Scientist: Our target, a helix-turn-helix domain-containing protein from Pseudoalteromonas, mixes greasy helix faces with charged side chains. How does an antibody Fv cover the former without stranding the latter? Here are the sequences.

Target: MNVKLLTAEELAKLLRTSAAQIYNISSRDDEGIELPRSIRVGRRRLWPESEVEAWISAQLTNQSETSFKPESQPKPKTINRI

Starting Fv: VH: EVKLEESGGGLVQPGGSMKLSCAASGFSINIFSIDWVRQSPEKGLEWVAEIRITDNKVATNYAESVKGRFTISRDDSRSVVYLQMNNLKPEDTGIYYCTGLALIYWGQGTTLTVSS VL: DIVLTQSPASLAVSLGQRATISCRASESLGDDGNYYLNWFQQKAGQPPKFLIYADLPYLSGVPARFSGSGSGTDFSLIIHPVEEDDTAVYFCQQTEGTTLTFGGGTKLEIK

In silico complex, binder last:
Amino acid sequence: MNVKLLTAEELAKLLRTSAAQIYNISSRDDEGIELPRSIRVGRRRLWPESEVEAWISAQLTNQSETSFKPESQPKPKTINRI
Amino acid sequence: EVKLEESGGGLVQPGGSMKLSCAASGFSINIFSIDWVRQSPEKGLEWVAEIRITDNKVATNYAESVKGRFTISRDDSRSVVYLQMNNLKPEDTGIYYCTGLALIYWGQGTTLTVSS
Amino acid sequence: DIVLTQSPASLAVSLGQRATISCRASESLGDDGNYYLNWFQQKAGQPPKFLIYADLPYLSGVPARFSGSGSGTDFSLIIHPVEEDDTAVYFCQQTEGTTLTFGGGTKLEIK
């Protein structure tokens, strides 16, 4: 099943860099360490949306622990106010 | 662990100057832009400036409200980005945040107050 | 500059219910893909935190109760079910233009 694929230009806009920088990094980043992992379709290098999602998710996890409470289920309405 | 640590804020009179620093660790400032974003009650969040590497050259961009007065620069050997702010105005008052990796990472902010 | 207009300015929602925060852009943000509008959360005394990356369906570092939707000029942040920890100001932010702009913020309170 085909998933959405991003061009270097689209990825560059998303990550606030240039397509030239994306190509430069990807030529030495086969494992997807500094950028999301890419694939080749013919002569083009493209980035699956799922790889972009996974990479961004990993970067968000590198932030300090958020103040989200680890409540797994909807809770009964509470009377307390913040 | 990624850290962005701002410093250099304080009180300054209108027309004065101040230099902010952002020390980056845990990621490379050579790959993605570093952006300064400021926050005030009056204007909310306002992007100020960016510095990045493109085509192996340093590129900078500024918000129109600060162009000509602010200069963003970097010291690669120390992984530090600077914001030199000249001819400061009361409307420059706010908390200045250093951000990285397409605004994914934020520092804690340093407060600038421009007042007589 | 692309102006982002958020509504409402403040919102009070009962625990467990749905909160919907709107962001309207003064011009269309991108084409297919919609990768040019983000959402941030800011709690009192803290810097903003990156929350939603455009319309990407699942980001594992963010609780599933937060979701973004929209396209063109009209975007929404949806929080369902709302929890006490969600009390914060929420900002939209765009990267389509050459300058970054933020919405004015929406304060969410839990009743």
């Amino acid at each position: 099943m085909n998933v959405k694929l991003l061009t270097a230009e689209e990825l560059a806009k998303l990550l606030r860099t240039s397509a030239a920088q994306i190509y430069n990094i990807s030529s030495r980043d086969d494992e997807g360490i500094e950028l999301p992992r890419s694939i080749r379709v013919g002569r083009r290098r493209l980035w699956p949306e799922s790889e972009v999602e996974a990479w961004i998710s990993a970067q968000l996890t590198n932030q300090s622990e958020t103040s989200f409470k680890p409540e797994s289920q909807p809770k009964p309405k509470t009377i307390n106010r913040i | 662990e990624v850290k962005l640590e701002e410093s250099g804020g304080g009180l300054v009179q209108p027309g004065g100057s101040m230099k902010l620093s952002c020390a980056a660790s845990g990621f490379s400032i050579n790959i993605f832009s570093i952006d300064w974003v400021r926050q005030s009650p009056e204007k909310g969040l306002e992007w100020v400036a960016e510095i990045r590497i493109t085509d192996n050259k340093v590129a900078t961009n500024y918000a129109e409200s600060v162009k000509g007065r602010f200069t963003i620069s970097r010291d690669d050997s120390r992984s530090v980005v600077y914001l030199q702010m000249n001819n400061l105005k009361p409307e420059d008052t706010g908390i200045y945040y250093c951000t990285g990796l397409a605004l994914i990472y934020w520092g804690q902010g340093t407060t600038l107050t421009v007042s007589s | 500059d692309i102006v982002l207009t958020q509504s409402p300015a403040s919102l009070a929602v009962s625990l467990g219910q749905r909160a919907t925060i709107s962001c309207r852009a003064s011009e269309s943000l991108g084409d297919d893909g919609n990768y040019y509008l983000n959402w941030f959360q800011q709690k009192a005394g803290q810097p903003p935190k990156f929350l939603i990356y455009a319309d990407l369906p699942y980001l594992s570092g963010v609780p599933a109760r937060f979701s973004g939707s929209g396209s063109g000029t009209d975007f929404s942040l949806i929080i369902h079910p709302v929890e006490e920890d969600d009390t914060a100001v929420y900002f939209c932010q765009q990267t389509e233009g050459t300058t970054l702009t933020f919405g004015g913020g929406t304060k969410l309170e839990i009743k």

Colleague: The structures and binding effects, however believable, are all computed, not measured. Numbering is sequential along each chain. HC and LC mark the binder's heavy and light chains, and unmarked residues are the target's.

Scientist: Would HC S28R + HC I31Q + LC Y58S make the binder better?

Colleague: Probably not; predicted binding looks unchanged. HC R28 gains salt bridges to D29 and E31, while HC Q31 keeps I25 but trades E34 for G32. LC S58 loses a backbone hydrogen bond to E53, and the pose shifts. Gains and losses may cancel, and the start remains the running best.

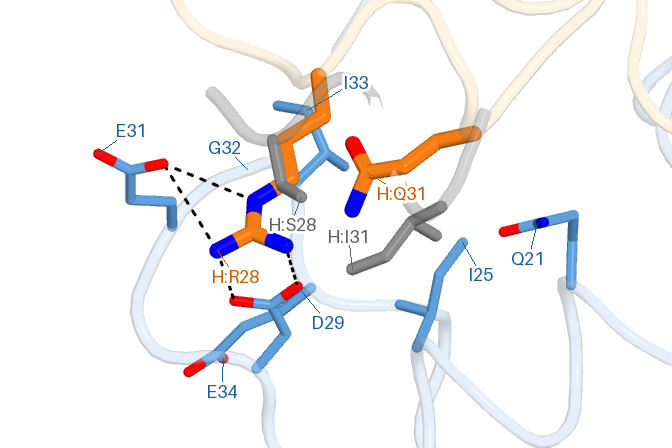
HC I31Q and HC S28R near I25, D29 and E31, with old side chains gray, new ones orange and target residues blue. In every panel, a dashed line is a polar contact in that particular model; the text follows the consensus of the predictions, so the two can differ.

Scientist: Is binding predicted to improve with LC Y53E + LC L56V + LC L59E?

Colleague: No, it is far worse, with no reliable pose. Originally LC Y53 and LC L59 cover L14, I56 and L60, and LC L56 lies against E49 and E53. Glutamates probably suit neither that greasy patch nor its acidic rim.

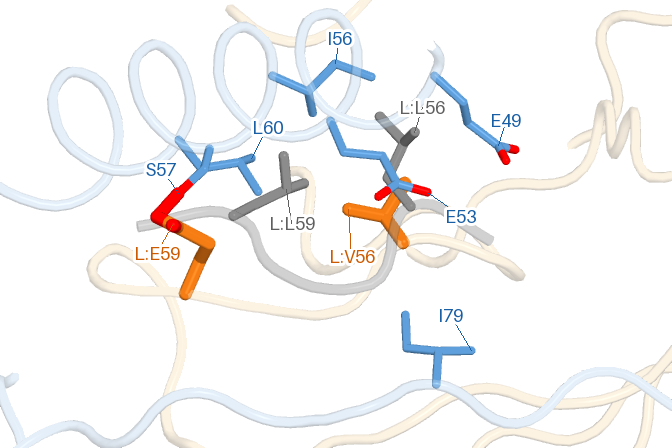
LC L59E and LC L56V beside E49, E53, I56 and L60.

Scientist: What would you expect from HC F32L + LC G30K + LC L56T?

Colleague: Expect weaker binding. HC F32 had rested on L15, L35 and W55, LC L56 on the acidic rim, and LC G30 had no lasting contact. The mutant's pose is too uncertain to single out a cause.

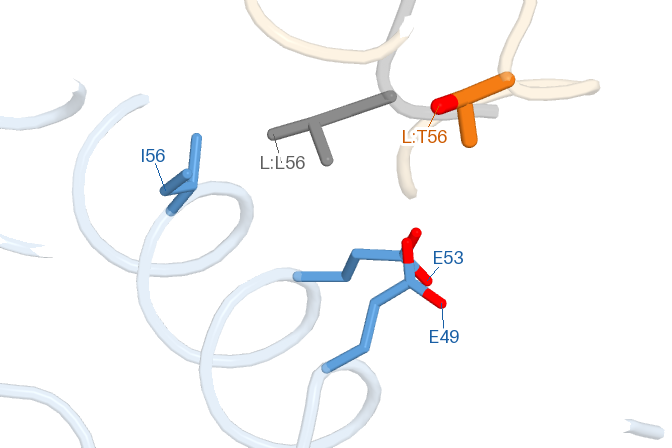
LC L56T beside E49, E53 and I56.

Scientist: Does HC D55G + LC D32G enhance binding?

Colleague: No, modelled binding is essentially unaltered. These aspartates only graze A20 and K4, so there is probably little to lose. The pose shifts, adding contacts with Q21 and T17 to no clear benefit.

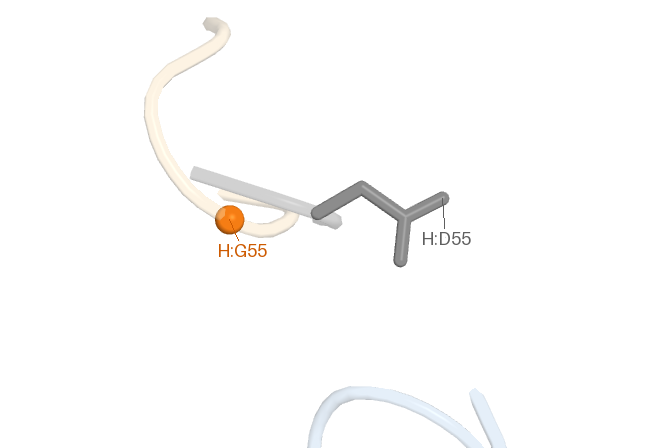
HC D55G, with the old binder laid onto the new pose and no target residue close enough to draw.

Scientist: Would HC T54D + LC G33E + LC T95I make it better?

Colleague: Probably, yes; predicted binding improves, and this becomes the running best. HC D54 keeps the hydrogen bond to S18. LC E33 gains a backbone hydrogen bond to K4, though it sits near the like-charged E10. LC I95 reaches L14, where threonine merely brushed K13. Covering that leucine plausibly helps, but no change is isolated.

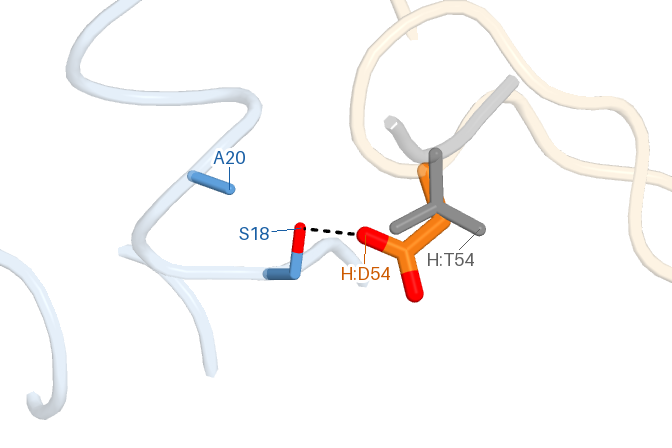
HC T54D near S18 and A20, with the old binder laid onto the new pose.

Scientist: Does it bind better with HC N56V + HC Y105F + LC Y53A?

Colleague: No, worse, by prediction. HC N56 was marginal. HC F105 still lies against Q59 and Q63 but lacks the hydroxyl that bonded to Q59. LC A53 gives up both the hydrogen bond to L14's backbone and the packing on L14 and I56. Either loss could matter.

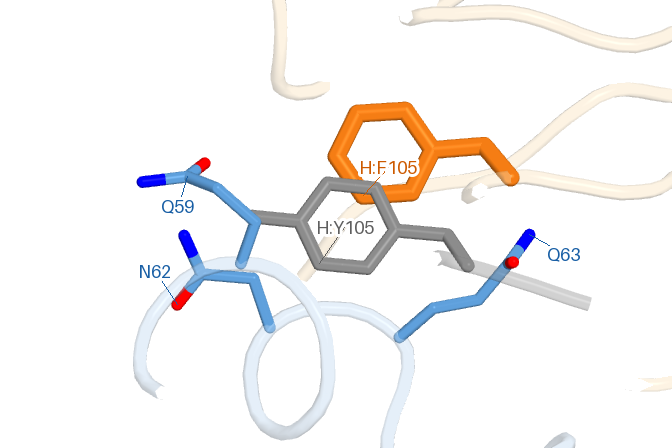
HC Y105F beside Q59, N62 and Q63.

Scientist: What should I expect from HC D55S + LC Y58K?

Colleague: Expect roughly unchanged binding. HC S55 loosens the contact with A20, and LC K58 loses the backbone bond to E53. The lysine forms no salt bridge, so a nearby opposite charge apparently isn't enough.

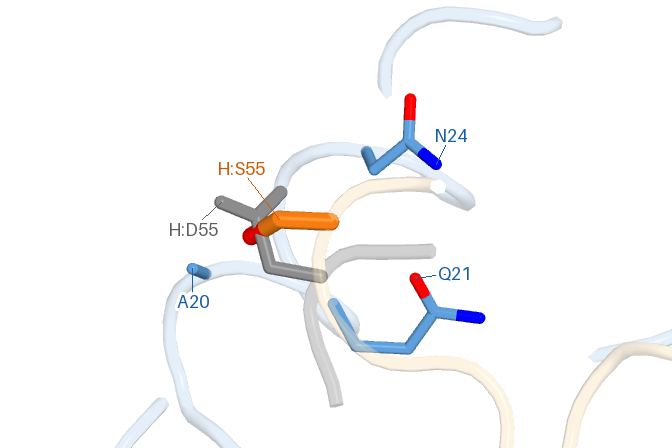
HC D55S near A20, Q21 and N24.

Scientist: Does HC I31Q + HC R52L + HC I53Q enhance binding?

Colleague: No, computed binding stays about level. In a shifted pose, HC Q31 bonds to T17 and I33 instead of Q21, HC L52 settles on T17, and HC Q53 bonds through its backbone to S18. HC D54 loses S18, so this looks like an exchange of partners.

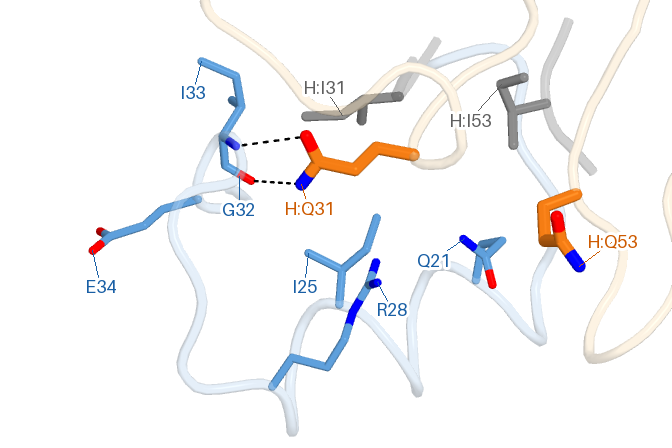
HC I31Q and HC I53Q near Q21, I25 and I33.

Scientist: Would HC N56Q + HC L101R + LC Y53I be an improvement?

Colleague: Probably not; the prediction hardly moves. HC Q56 makes no lasting contact. HC R101 keeps the leucine's packing on W55 and Q59, adding a hydrogen bond to Q59 and a salt bridge to E34. That may offset LC I53, which holds I56 but loses L14.

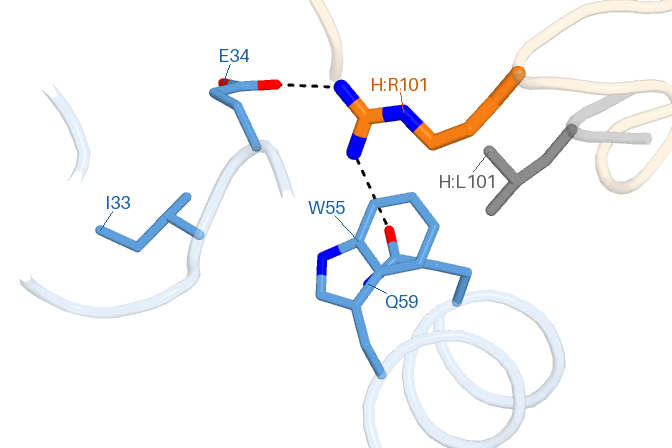
HC L101R beside E34, W55 and Q59.

Scientist: Is binding better with LC E33Y + LC P57I + LC S60G?

Colleague: No, it is predicted to be about the same. LC Y33 drops the bond to K4 but also removes the charge near E10. LC I57 meets E53 as proline did, and LC G60 loses a side-chain bond to S57 while keeping the backbone one.

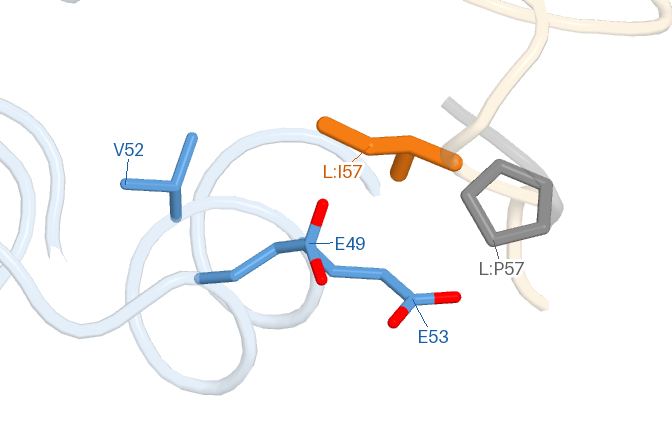
LC P57I near E49, V52 and E53.

Scientist: What would you expect of HC L101Y + HC A102G + HC I104F?

Colleague: Expect much weaker binding. HC Y101 and HC F104 keep their predecessors' partners among W55, Q59 and L60, but HC G102 largely loses the alanine's hold on L15 and R16. The pose shifts and HC Y105 stops packing against Q59. The rings may crowd this helix, or glycine may loosen the loop.

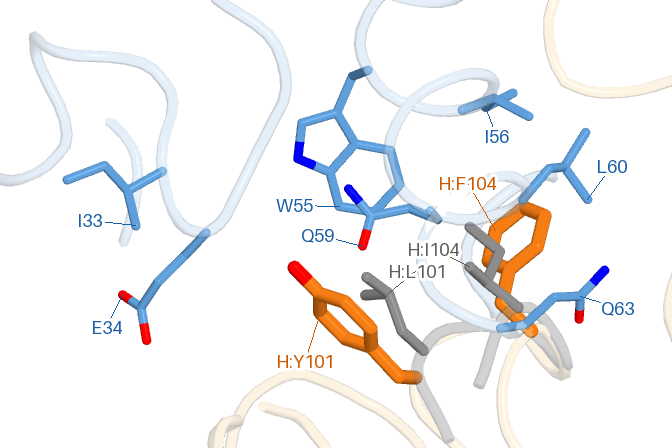
HC I104F and HC L101Y against W55, I56, Q59 and L60.

Scientist: Does HC F32L + HC D54Y + LC L56V enhance binding?

Colleague: No, it sharply reduces predicted binding, leaving no trustworthy pose. The changes disturb the packing around L15 and W55, the bond to S18 and the contact with E49 and E53. Each mutant with a shorter residue at LC 56 has lost its pose, though always alongside other changes.

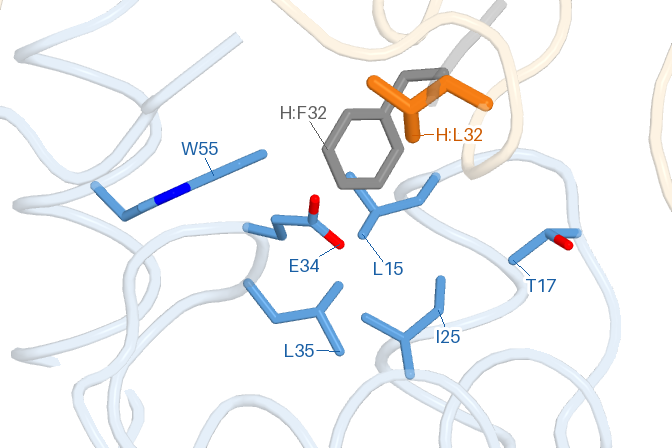
HC F32L among L15, T17, I25, L35 and W55.

Scientist: Would HC I53S + LC Y58I + LC L100F make it better?

Colleague: Probably not; modelled binding looks unchanged. HC S53 slackens on Q21, LC I58 loses the backbone bond to E53, and LC F100 lies against R16 as leucine did. LC S60 picks up E53, perhaps compensating.

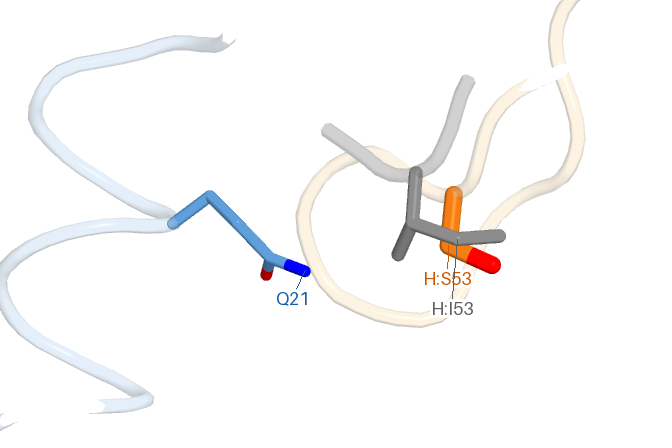
HC I53S beside Q21.

Scientist: Does it bind better with HC F32L + HC I53N + LC E96D?

Colleague: Yes, predicted binding is better, making this the running best. HC L32 keeps L15, T17 and W55 while releasing I25 and L35, and HC N53 only skims Q21. LC D96 retains the salt bridge to K13 and adds packing and a backbone bond, so the shorter acid may fit more snugly. Evidently HC F32L alone needn't explain the earlier setbacks.

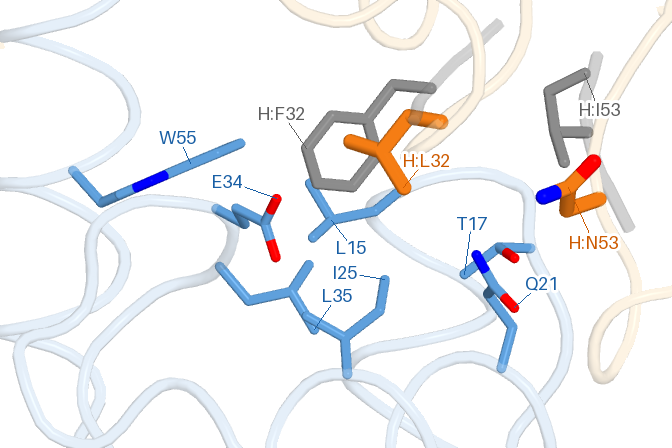
HC F32L and HC I53N near L15, T17, Q21 and W55.

Scientist: What do you expect from HC D35Q + LC D55E + LC P57I?

Colleague: Expect far weaker binding. Neutral HC Q35 loses the salt bridge to R16, LC E55 loses the one to K4, and LC I57 leaves E53. As the pose shifts, HC S33 also releases R16. LC P57I was tolerated before, so I suspect the broken charge pairs.

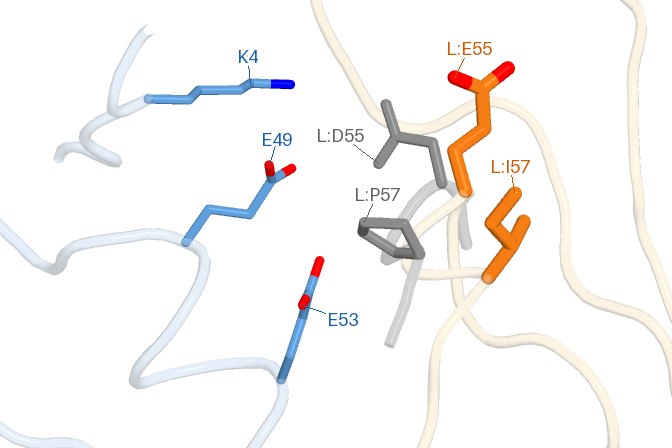
LC P57I and LC D55E near K4, E49 and E53.

Scientist: Does HC I104L + LC N34Y enhance binding?

Colleague: No, it greatly reduces computed binding. HC L104 keeps Q59 but loses L60. LC Y34 trades hydrogen bonds to K4 and E10 for packing there and a bond to E49. The pose shifts, costing LC D55 its K4 bridge and HC V2 its hold on N62 and Q63. Shape may matter at either position.

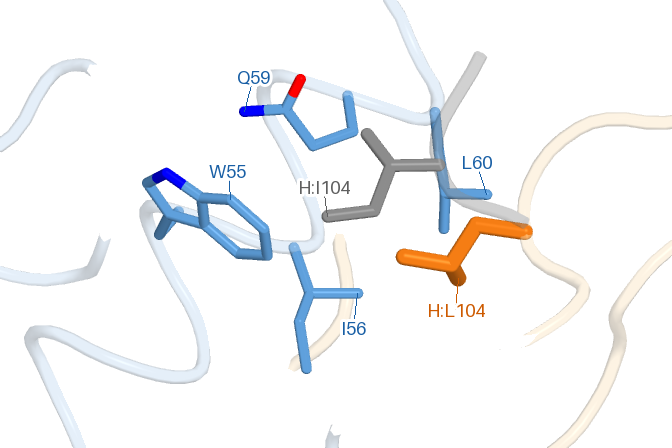
HC I104L beside I56, Q59 and L60.

Scientist: Would HC D55G + LC Y58S make the binder better?

Colleague: Probably, yes; predicted binding improves, so both carry forward. HC G55 exchanges packing on A20 for a backbone bond to Q21, perhaps through added flexibility. LC S58 grazes E53 much as tyrosine did, while LC L56 gains V52 and LC S60 bonds to E53. Both changes appeared earlier in neutral mutants, so context seems to matter.

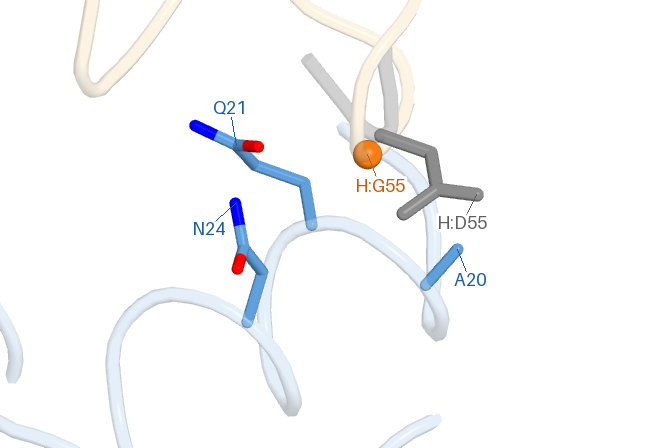
HC D55G near A20, Q21 and N24.

Scientist: Which design is best overall?

Colleague: That last one, predicted to bind far better than the start, with a confidently modelled interface. It carries HC F32L + HC I53N + HC T54D + HC D55G and LC G33E + LC Y58S + LC T95I + LC E96D.

Final Fv: VH: EVKLEESGGGLVQPGGSMKLSCAASGFSINILSIDWVRQSPEKGLEWVAEIRNDGNKVATNYAESVKGRFTISRDDSRSVVYLQMNNLKPEDTGIYYCTGLALIYWGQGTTLTVSS VL: DIVLTQSPASLAVSLGQRATISCRASESLGDDENYYLNWFQQKAGQPPKFLIYADLPSLSGVPARFSGSGSGTDFSLIIHPVEEDDTAVYFCQQIDGTTLTFGGGTKLEIK

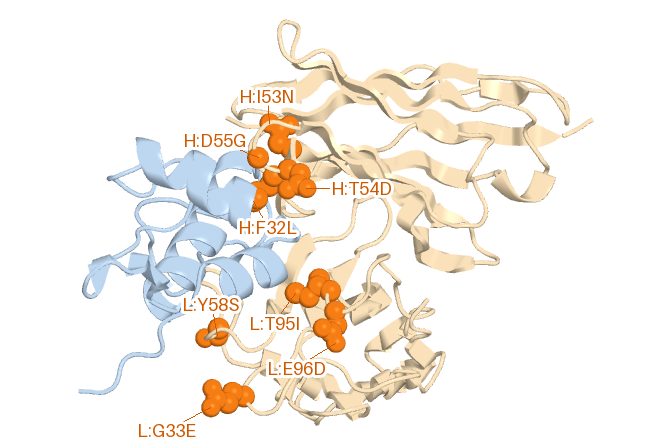
The final complex, with the target pale blue, the binder pale orange and side chains that differ from the start as orange spheres.

Scientist: So what does this target want?

Colleague: The predictions favor acids facing its basic residues: HC D35 and HC E50 at R16, LC D96 at K13, and LC D55 at K4. They favor nonpolar cover from HC L32 on L15 and W55, HC L101 on W55, HC I104 on L60, LC I95 and LC Y53 on L14, LC L59 on I56, and LC L56 on V52. Hydrogen bonds from HC D54 to S18, HC Y105 to Q59 and LC N34 to K4 complete the interface, and small residues suit HC 55 and LC 58.

With the caveat that changes came in groups, they argue against acids on the greasy patch, shortening LC L56, stripping LC Y53 to alanine, breaking the R16 and K4 pairs, or reshaping HC 101 to 104 with rings and glycine. Extra salt bridges at the edge bring no evident gain.